Engineer: A serine on a helix of the target, a DUF429 domain-containing protein from Bacillaceae, meets three side chains of our nanobody at once.

Target: MVYLTLRGIKLTREIENLPKAFPISIVEVHPGAAIGARVTEKELEYVLTYKKNLSSRKYLKNWFEQQNVTGLPNGVENESHSIDSCAAALAAWHWADPSLNPKWIFSAQPPLHPFDYCC

Starting binder: QVQLVESGGGLVQVGGSLRLSCVVSGSISRIYLFGWYRQAPGKRREMVADIFRGGITDYAGSVKGRFTISRDNAKKTSYLQMNNVKPEDTGVYYCRLLSYDDYWGQGTQVTVSS

Predicted complex (target, then binder):
Amino acid sequence: MVYLTLRGIKLTREIENLPKAFPISIVEVHPGAAIGARVTEKELEYVLTYKKNLSSRKYLKNWFEQQNVTGLPNGVENESHSIDSCAAALAAWHWADPSLNPKWIFSAQPPLHPFDYCC
Amino acid sequence: QVQLVESGGGLVQVGGSLRLSCVVSGSISRIYLFGWYRQAPGKRREMVADIFRGGITDYAGSVKGRFTISRDNAKKTSYLQMNNVKPEDTGVYYCRLLSYDDYWGQGTQVTVSS
């Protein structure tokens, strides 16, 4: 986790320092929580196992399509990072779209929490 | 400590049937899924079948329609019924249990002979 945290900090600092052609907003998402907040109780086992289990990721691929995350490439289920990306996109979409809401939000509290955290 | 013990492997003729069992011993709070995997000599270990706590299953395309995975939650046991076996089904079959941790058995040899 320390390695991933350090890479995340570096990336967000680089994004913030780039010249930008359009506004960029950054939100943090916990991918497992984003899925877990939206599934039924019977579906929780897929959320708890997808990082290590292909059958769980196959289920979640179809589940994302039911959440209107469409156009997913073939083989998205082959890597847990790709499922994480779908989950992050779903939560960020609900956070950013004025007609929608995330399942929950923890507002930024700089300097320790510089960005909103949503599901 | 948690142990997975496979049984039921052996020699089976092409077109025949074999039933593998996997018994979990030790203290474990939740079993989210049982899986069966296999490895032929010189090949990577591959998924054969998964069964979730609620009974939903998934199969490798090469075994769909021929193999059936089941589980008995009370006995902490998973079964793999192998029907109409083919030479390519030969390999070491491993029981997998996924909870908070990932557990594997030592494997049982299945050999399909003509």
């Amino acid at each position: 986790m320390v390695y991933l945290t350090l890479r995340g900090i570096k990336l967000t600092r680089e994004i913030e320092n780039l010249p930008k052609a359009f506004p960029i907003s950054i939100v943090e998402v916990h991918p497992g929580a984003a899925i877990g907040a939206r599934v039924t109780e019977k579906e929780l086992e897929y959320v708890l196992t997808y990082k290590k289990n292909l059958s769980s990721r196959k289920y979640l691929k179809n589940w994302f399509e039911q959440q209107n995350v469409t156009g997913l490439p073939n083989g998205v289920e082959n890597e847990s990072h790709s499922i994480d990306s779908c989950a992050a996109a779903l939560a960020a979409w609900h956070w950013a779209d004025p007609s929608l809401n995330p399942k929950w939000i923890f507002s930024a509290q700089p300097p320790l929490h510089p960005f909103d955290y949503c599901c | 400590q948690v142990q997975l013990v496979e049984s039921g492997g052996g020699l089976v003729q092409v077109g025949g049937s074999l039933r593998l069992s996997c018994v979990v011993s030790g203290s474990i709070s939740r079993i989210y899924l049982f899986g069966w995997y296999r490895q032929a000599p010189g090949k990577r270990r591959e998924m054969v079948a998964d069964i979730f706590r609620g009974g939903i299953t998934d199969y490798a395309g090469s075994v769909k329609g021929r193999f059936t995975i089941s589980r008995d939650n009370a006995k902490k046991t998973s079964y793999l019924q192998m029907n109409n076996v083919k030479p390519e089904d030969t390999g070491v079959y491993y029981c997998r249990l996924l909870s908070y941790d990932d557990y594997w058995g030592q494997g049982t040899q299945v050999t399909v002979s003509s």

What surrounds it?

Analyst: The serine is S55, numbering sequentially along each chain. The target site also includes helical E45, Y46, L48, T49, S56 and K58, plus loop residues K52 and N53. All structures and binding effects here are computed, and only experiments could confirm them.

Engineer: Each trial alters the best binder so far, the parent. How does L33F+D50W+D58E compare with it?

Analyst: It is predicted to bind far worse. In the parent, CDR1's L33 rests against target T49 and N53. In CDR2, D50 hydrogen-bonds to target N53 and S55, while D58 bonds to S55 and forms a salt bridge with K58. The variant has no reliable pose; larger side chains may crowd this polar network.

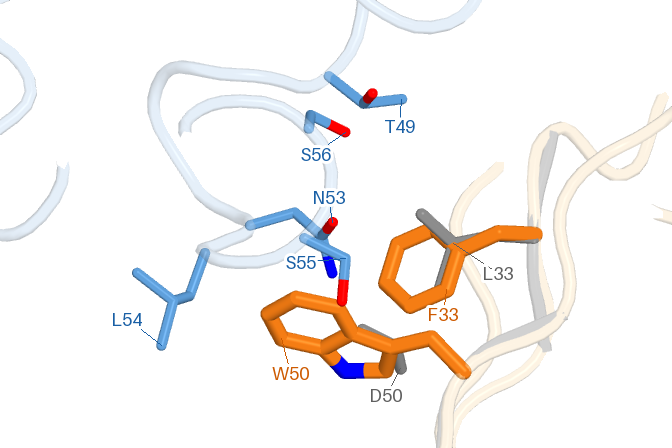
D50W and L33F overlaid on the earlier pose near target T49, N53 and S55, with old side chains gray, new ones orange and target residues blue. Here and below, any dashes link polar atoms that lie close in one sampled model; only those that persist from model to model count as bonds in the text.

Engineer: Is F52Y+D102Y harmful or helpful?

Analyst: Very harmful, the prediction suggests. Binder F52, in CDR2, nestles among target E45, Y46, S55 and S56, while CDR3's D102 only grazes target K52. The new pose is uncertain, but tyrosine's hydroxyl may fit poorly in that surrounded position.

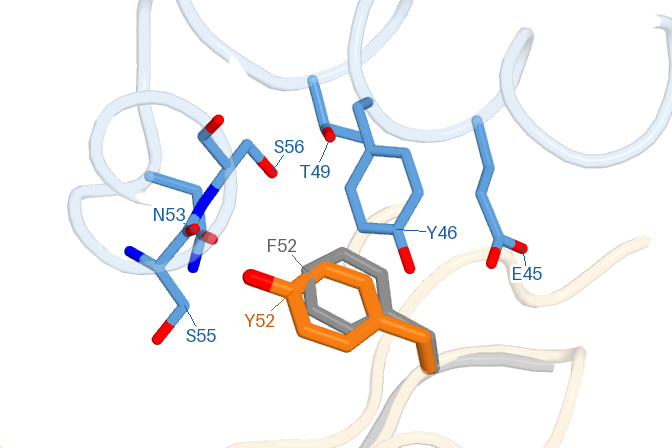
F52Y overlaid on the earlier pose among target E45, Y46, S55 and S56.

Engineer: What is the expected effect of F52Y+D102A?

Analyst: It is expected to diminish binding, though less severely. Again no dependable pose emerges. The shared tyrosine is a suspect, but both variants also remove a negative charge near target K52.

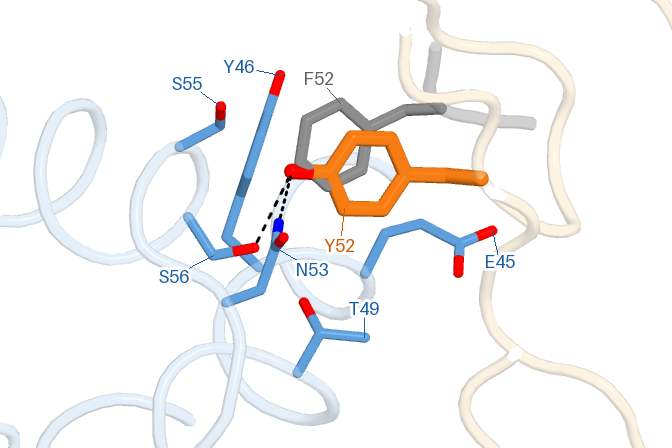
F52Y beside target E45, Y46, S55 and S56.

Engineer: Is binding diminished or enhanced in D50T+F52L+D102E?

Analyst: Greatly diminished, by prediction. Threonine lacks D50's charge and reach toward target N53 and S55, and leucine lacks F52's flat ring. Either might matter, but the new contacts are unresolved.

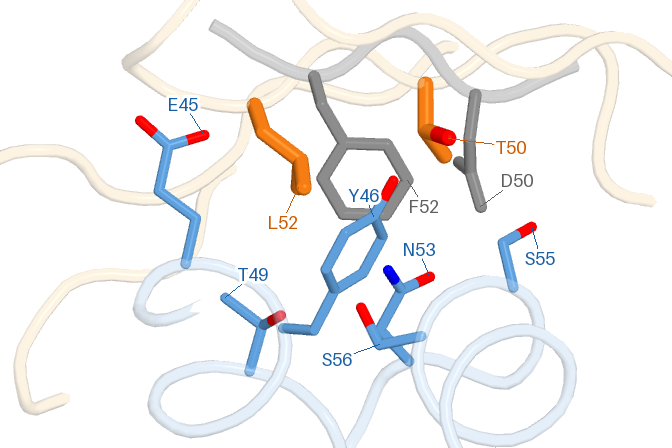
F52L and D50T near target Y46, N53 and S55.

Engineer: Where does Y32S+L33Q+R53Y stand against the parent?

Analyst: Its predicted binding is worse. Binder Y32 lies against target L48 and T49, while R53, in CDR2, only brushes E45. No pose is trustworthy, though making Y32 and L33 smaller or more polar plausibly sacrifices nonpolar packing around T49.

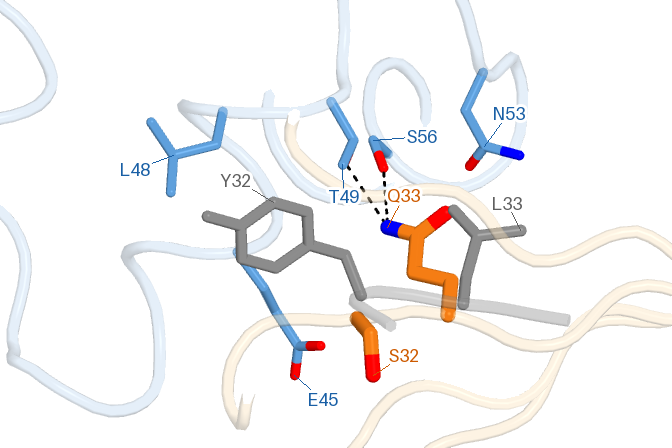
L33Q and Y32S near target L48, T49 and N53.

Engineer: Does D58H+L98N help or harm?

Analyst: It harms modelled binding badly, leaving no convincing pose. Histidine cannot supply D58's negative charge opposite target K58. Asparagine puts a polar amide where CDR3's L98 contacts target T49 and K52.

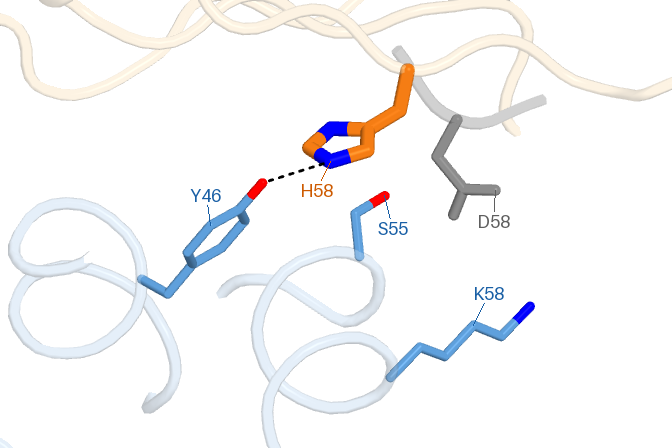
D58H near target Y46, S55 and K58.

Engineer: What should we expect from D58Y+R96A+Y100N?

Analyst: Much weaker predicted binding. Binder R96, in CDR3, donates a hydrogen bond to the backbone of target K52, which alanine's side chain cannot do. Tyrosine forfeits D58's charge, while Y100 has no lasting contact to lose. The variant's placement is unclear.

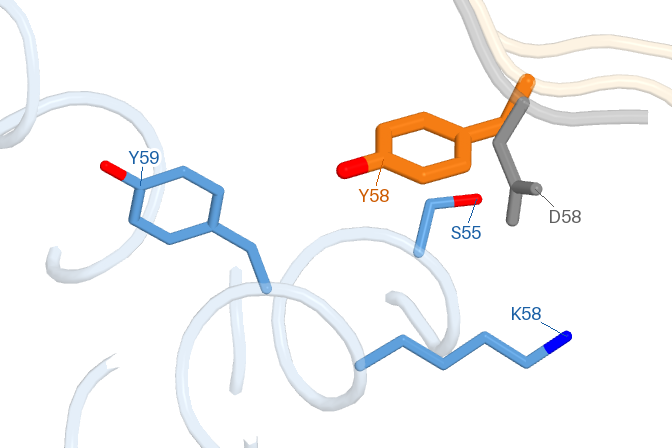
D58Y near target S55, K58 and Y59.

Engineer: Does binding fall or rise with L33S+D50S?

Analyst: It falls sharply in the prediction, with no settled pose. Serines may be too short to reach target T49, N53 and S55. Enlarging these binder positions also fares poorly, which suggests a close fit.

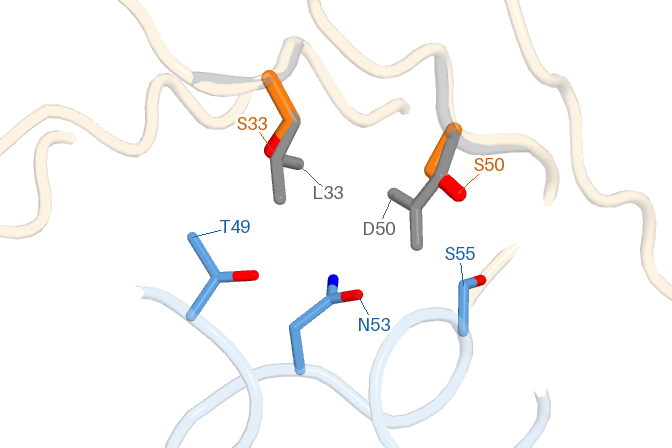
L33S and D50S overlaid on the earlier pose near target T49, N53 and S55.

Engineer: How does R30S+G54Y+Y100D compare?

Analyst: It is predicted to bind far better and becomes the parent. In CDR2, G54 scarcely reaches target E45, whereas Y54 packs against both K42 and E45. An aromatic ring suits the hydrocarbon stems of those charged side chains. Binder positions 30, in CDR1, and 100 have no steady contact before or after, so Y54 is the likeliest contributor, though it is not isolated.

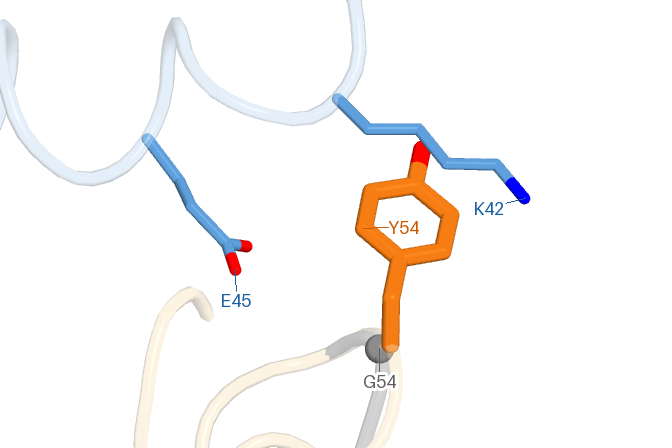
G54Y beside target K42 and E45.

Engineer: Is L33G+F52Y helpful or harmful?

Analyst: Strongly harmful, as computed. Glycine deletes the side chain facing target T49 and N53, and tyrosine again adds a hydroxyl to the central ring. No credible pose distinguishes their effects.

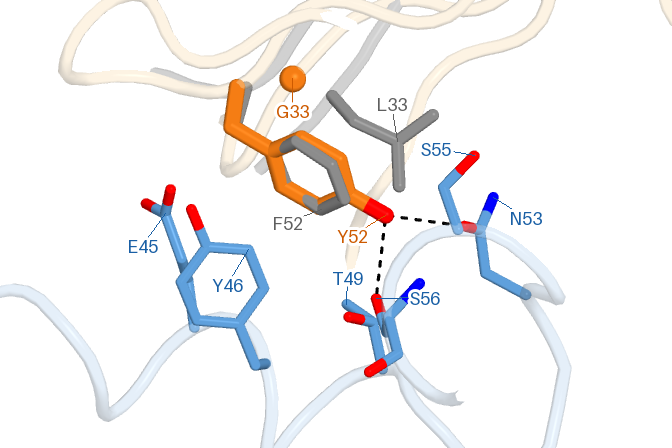
F52Y and L33G near target Y46, T49 and N53.

Engineer: What effect is expected from F52N+R96D+L98T?

Analyst: A large expected loss of binding. Two hydrophobic binder contacts shrink, and aspartate cannot replace arginine as a donor to target K52's backbone. The pose is too uncertain to say more.

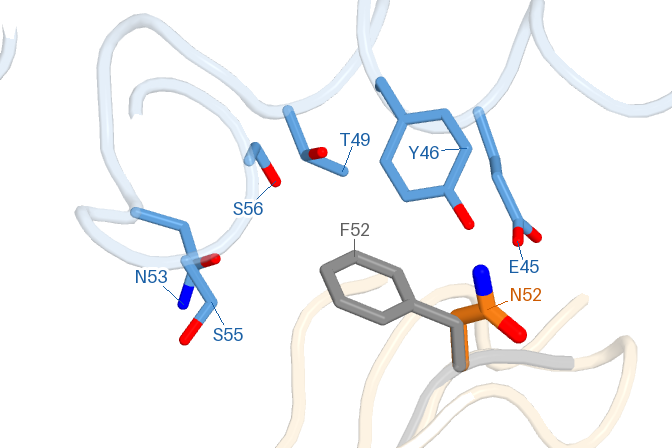
F52N overlaid on the earlier pose among target E45, Y46, S55 and S56.

Engineer: Is binding reduced or enhanced in F52Y+Y54W?

Analyst: Much reduced, by prediction, without a reliable pose. Both rings beside target E45 grow, so crowding is possible, and keeping them aromatic appears insufficient.

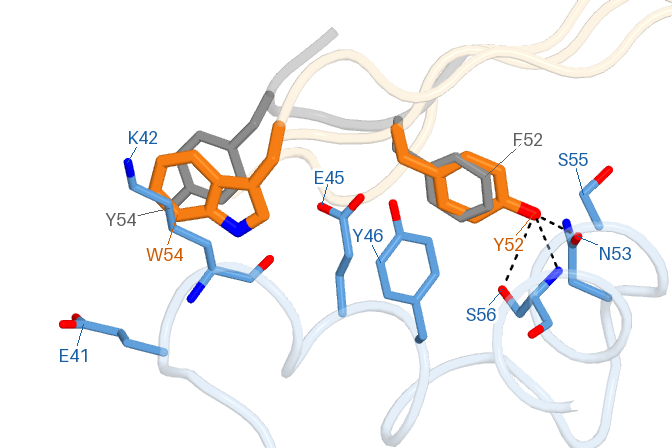
F52Y and Y54W near target K42, E45 and Y46.

Engineer: How does I56W+L98M compare with the parent?

Analyst: It is predicted to bind better, and both substitutions carry forward. CDR2's I56 only skims target Y46, while W56 lies against Y46, S55 and helical Y59. Its broad ring suits that aromatic patch. Flexible M98 keeps leucine's contacts with target T49 and K52. The added packing points to tryptophan, but methionine may contribute too.

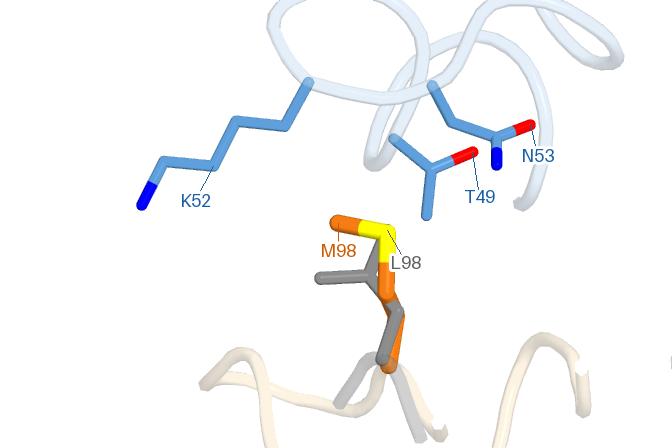
L98M beside target T49, K52 and N53.

Engineer: Does F52S+Y54G harm or help?

Analyst: It does substantial predicted harm. Binder S52 hydrogen-bonds to target E45 and Y46 and still touches Y46, but loses the ring's other packing. G54 loses target K42 and hardly meets E45. Binder D58 and M98 gain packing against target K58 and N53, respectively, yet the new contacts apparently cannot replace two rings.

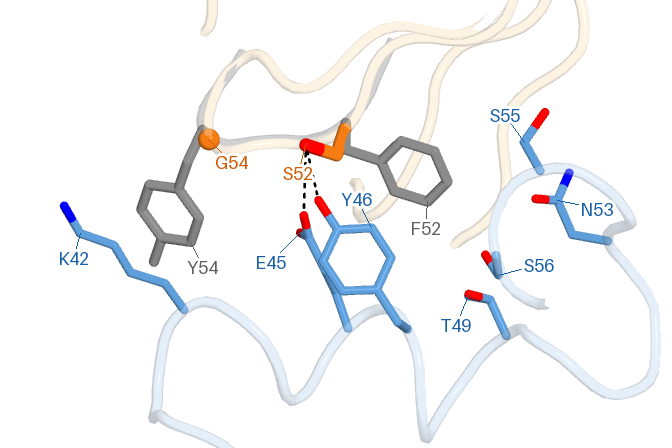
F52S and Y54G near target K42, E45 and Y46.

Engineer: What is expected of Y54A+W56P+M98L?

Analyst: It is expected to diminish binding greatly. Binder A54 makes a backbone hydrogen bond to target E45 but lacks tyrosine's packing, and P56 only grazes Y46. L98 retains methionine's partners, so the missing rings are the likelier cause.

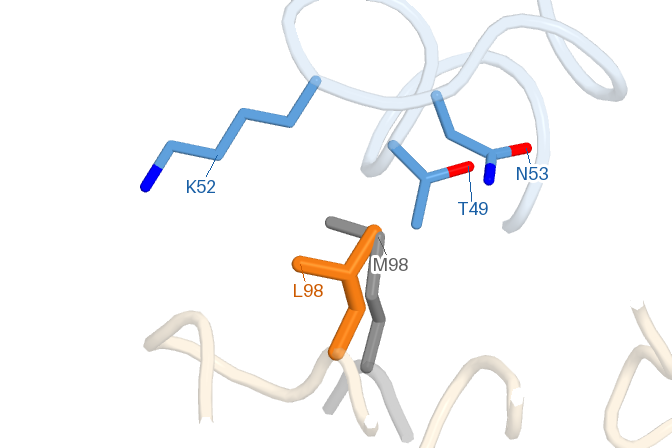
M98L beside target T49, K52 and N53.

Engineer: Does D50Y+F52L+R96L weaken or strengthen binding?

Analyst: It weakens computed binding severely, with no dependable pose. The binder gives up its carboxylate at target N53 and S55, its central ring and its donor to target K52. Hydrophobic bulk probably serves those polar partners poorly.

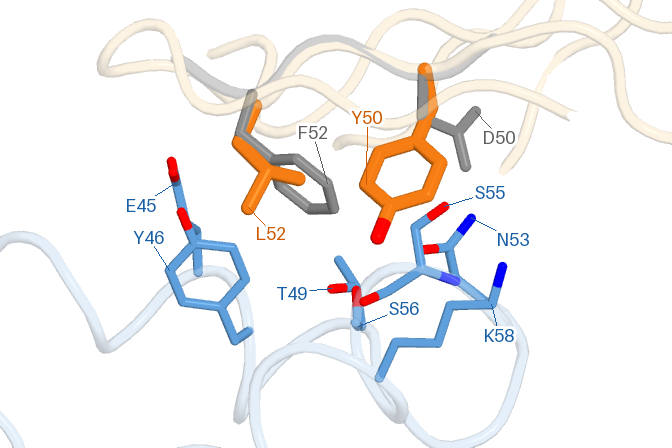
F52L and D50Y overlaid on the earlier pose near target Y46, N53 and S55.

Engineer: How does Y54G+W56I+M98L compare?

Analyst: It is predicted to bind far worse. Restored G54 and I56 only brush target E45 and Y46, and L98 contacts T49 and K52 as before. Binder Y32 also loses a contact with E45 that it has in the parent. S30 and D100 remain, so they cannot sustain the parent's predicted binding alone.

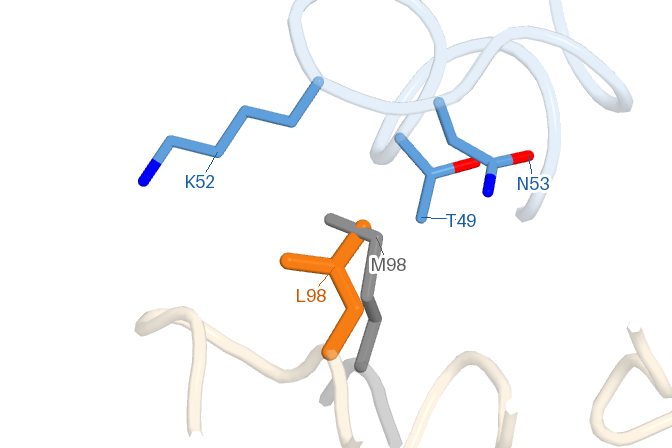
M98L near target T49, K52 and N53.

Engineer: Is Y32R+D50S harmful or helpful?

Analyst: Very harmful, in the model. Arginine might pair with target E45, but replaces a ring that also covers L48 and T49, while serine shortens D50. No clear pose supports such a pairing.

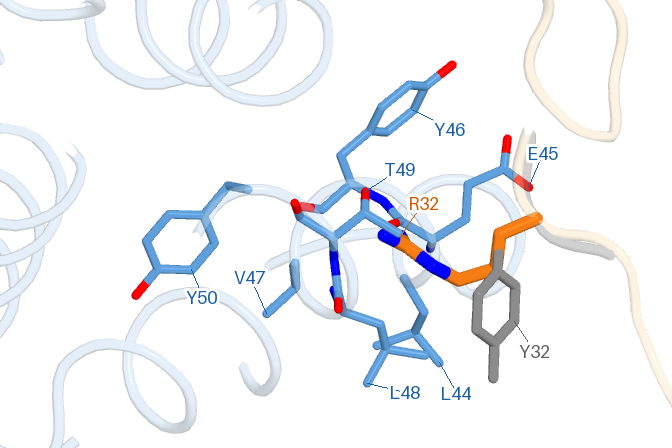
Y32R overlaid on the earlier pose near target E45, L48 and T49.

Engineer: What is the expected effect of L33Y+Y54L?

Analyst: Binding is expected to drop steeply. Tyrosine may be too large beside target T49 and N53, and leucine may cover K42 and E45 less well than a ring. Without a reliable pose, both remain inferences.

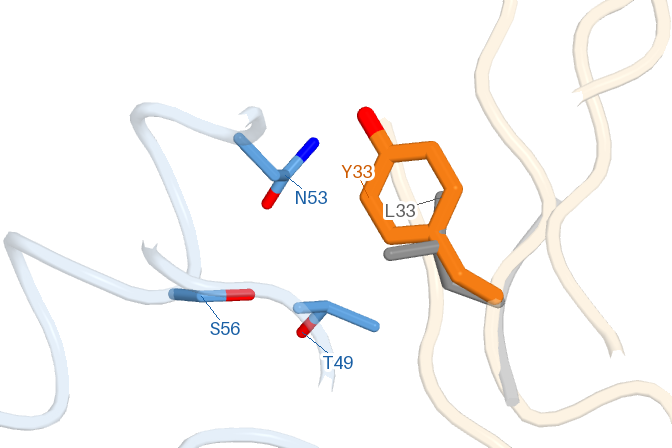
L33Y overlaid on the earlier pose near target T49, N53 and S56.

Engineer: Which design is best overall?

Analyst: The one carrying R30S+G54Y+I56W+L98M+Y100D. It is predicted to bind far better than the start, with moderate confidence in its interface.

Final binder: QVQLVESGGGLVQVGGSLRLSCVVSGSISSIYLFGWYRQAPGKRREMVADIFRYGWTDYAGSVKGRFTISRDNAKKTSYLQMNNVKPEDTGVYYCRLMSDDDYWGQGTQVTVSS

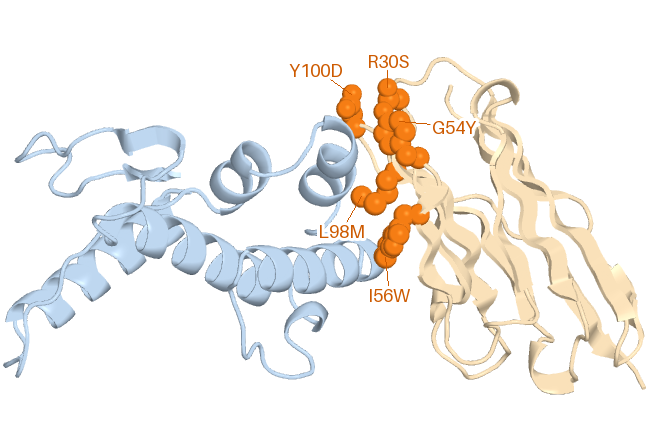
The final complex, with the target pale blue, the binder pale orange and side chains that differ from the start as orange spheres.

Engineer: What does this target want from a binder?

Analyst: The predictions favor three CDR2 rings: F52 among target E45, Y46, S55 and S56, Y54 against K42 and E45, and W56 against Y46, S55 and Y59. They favor short acidic side chains at binder 50 and 58 to engage target N53, S55 and K58, and R96 as a donor to target K52's backbone. Around target T49, they favor binder Y32, a medium aliphatic side chain at 33, and methionine or perhaps leucine at 98.

Because substitutions always come in groups, each preference is an inference. With that caveat, the predictions argue against tyrosine at binder 52, resizing 33 or 50, removing the charges at 50, 58 or 96, and trading the rings for small side chains, even ones that gain hydrogen bonds.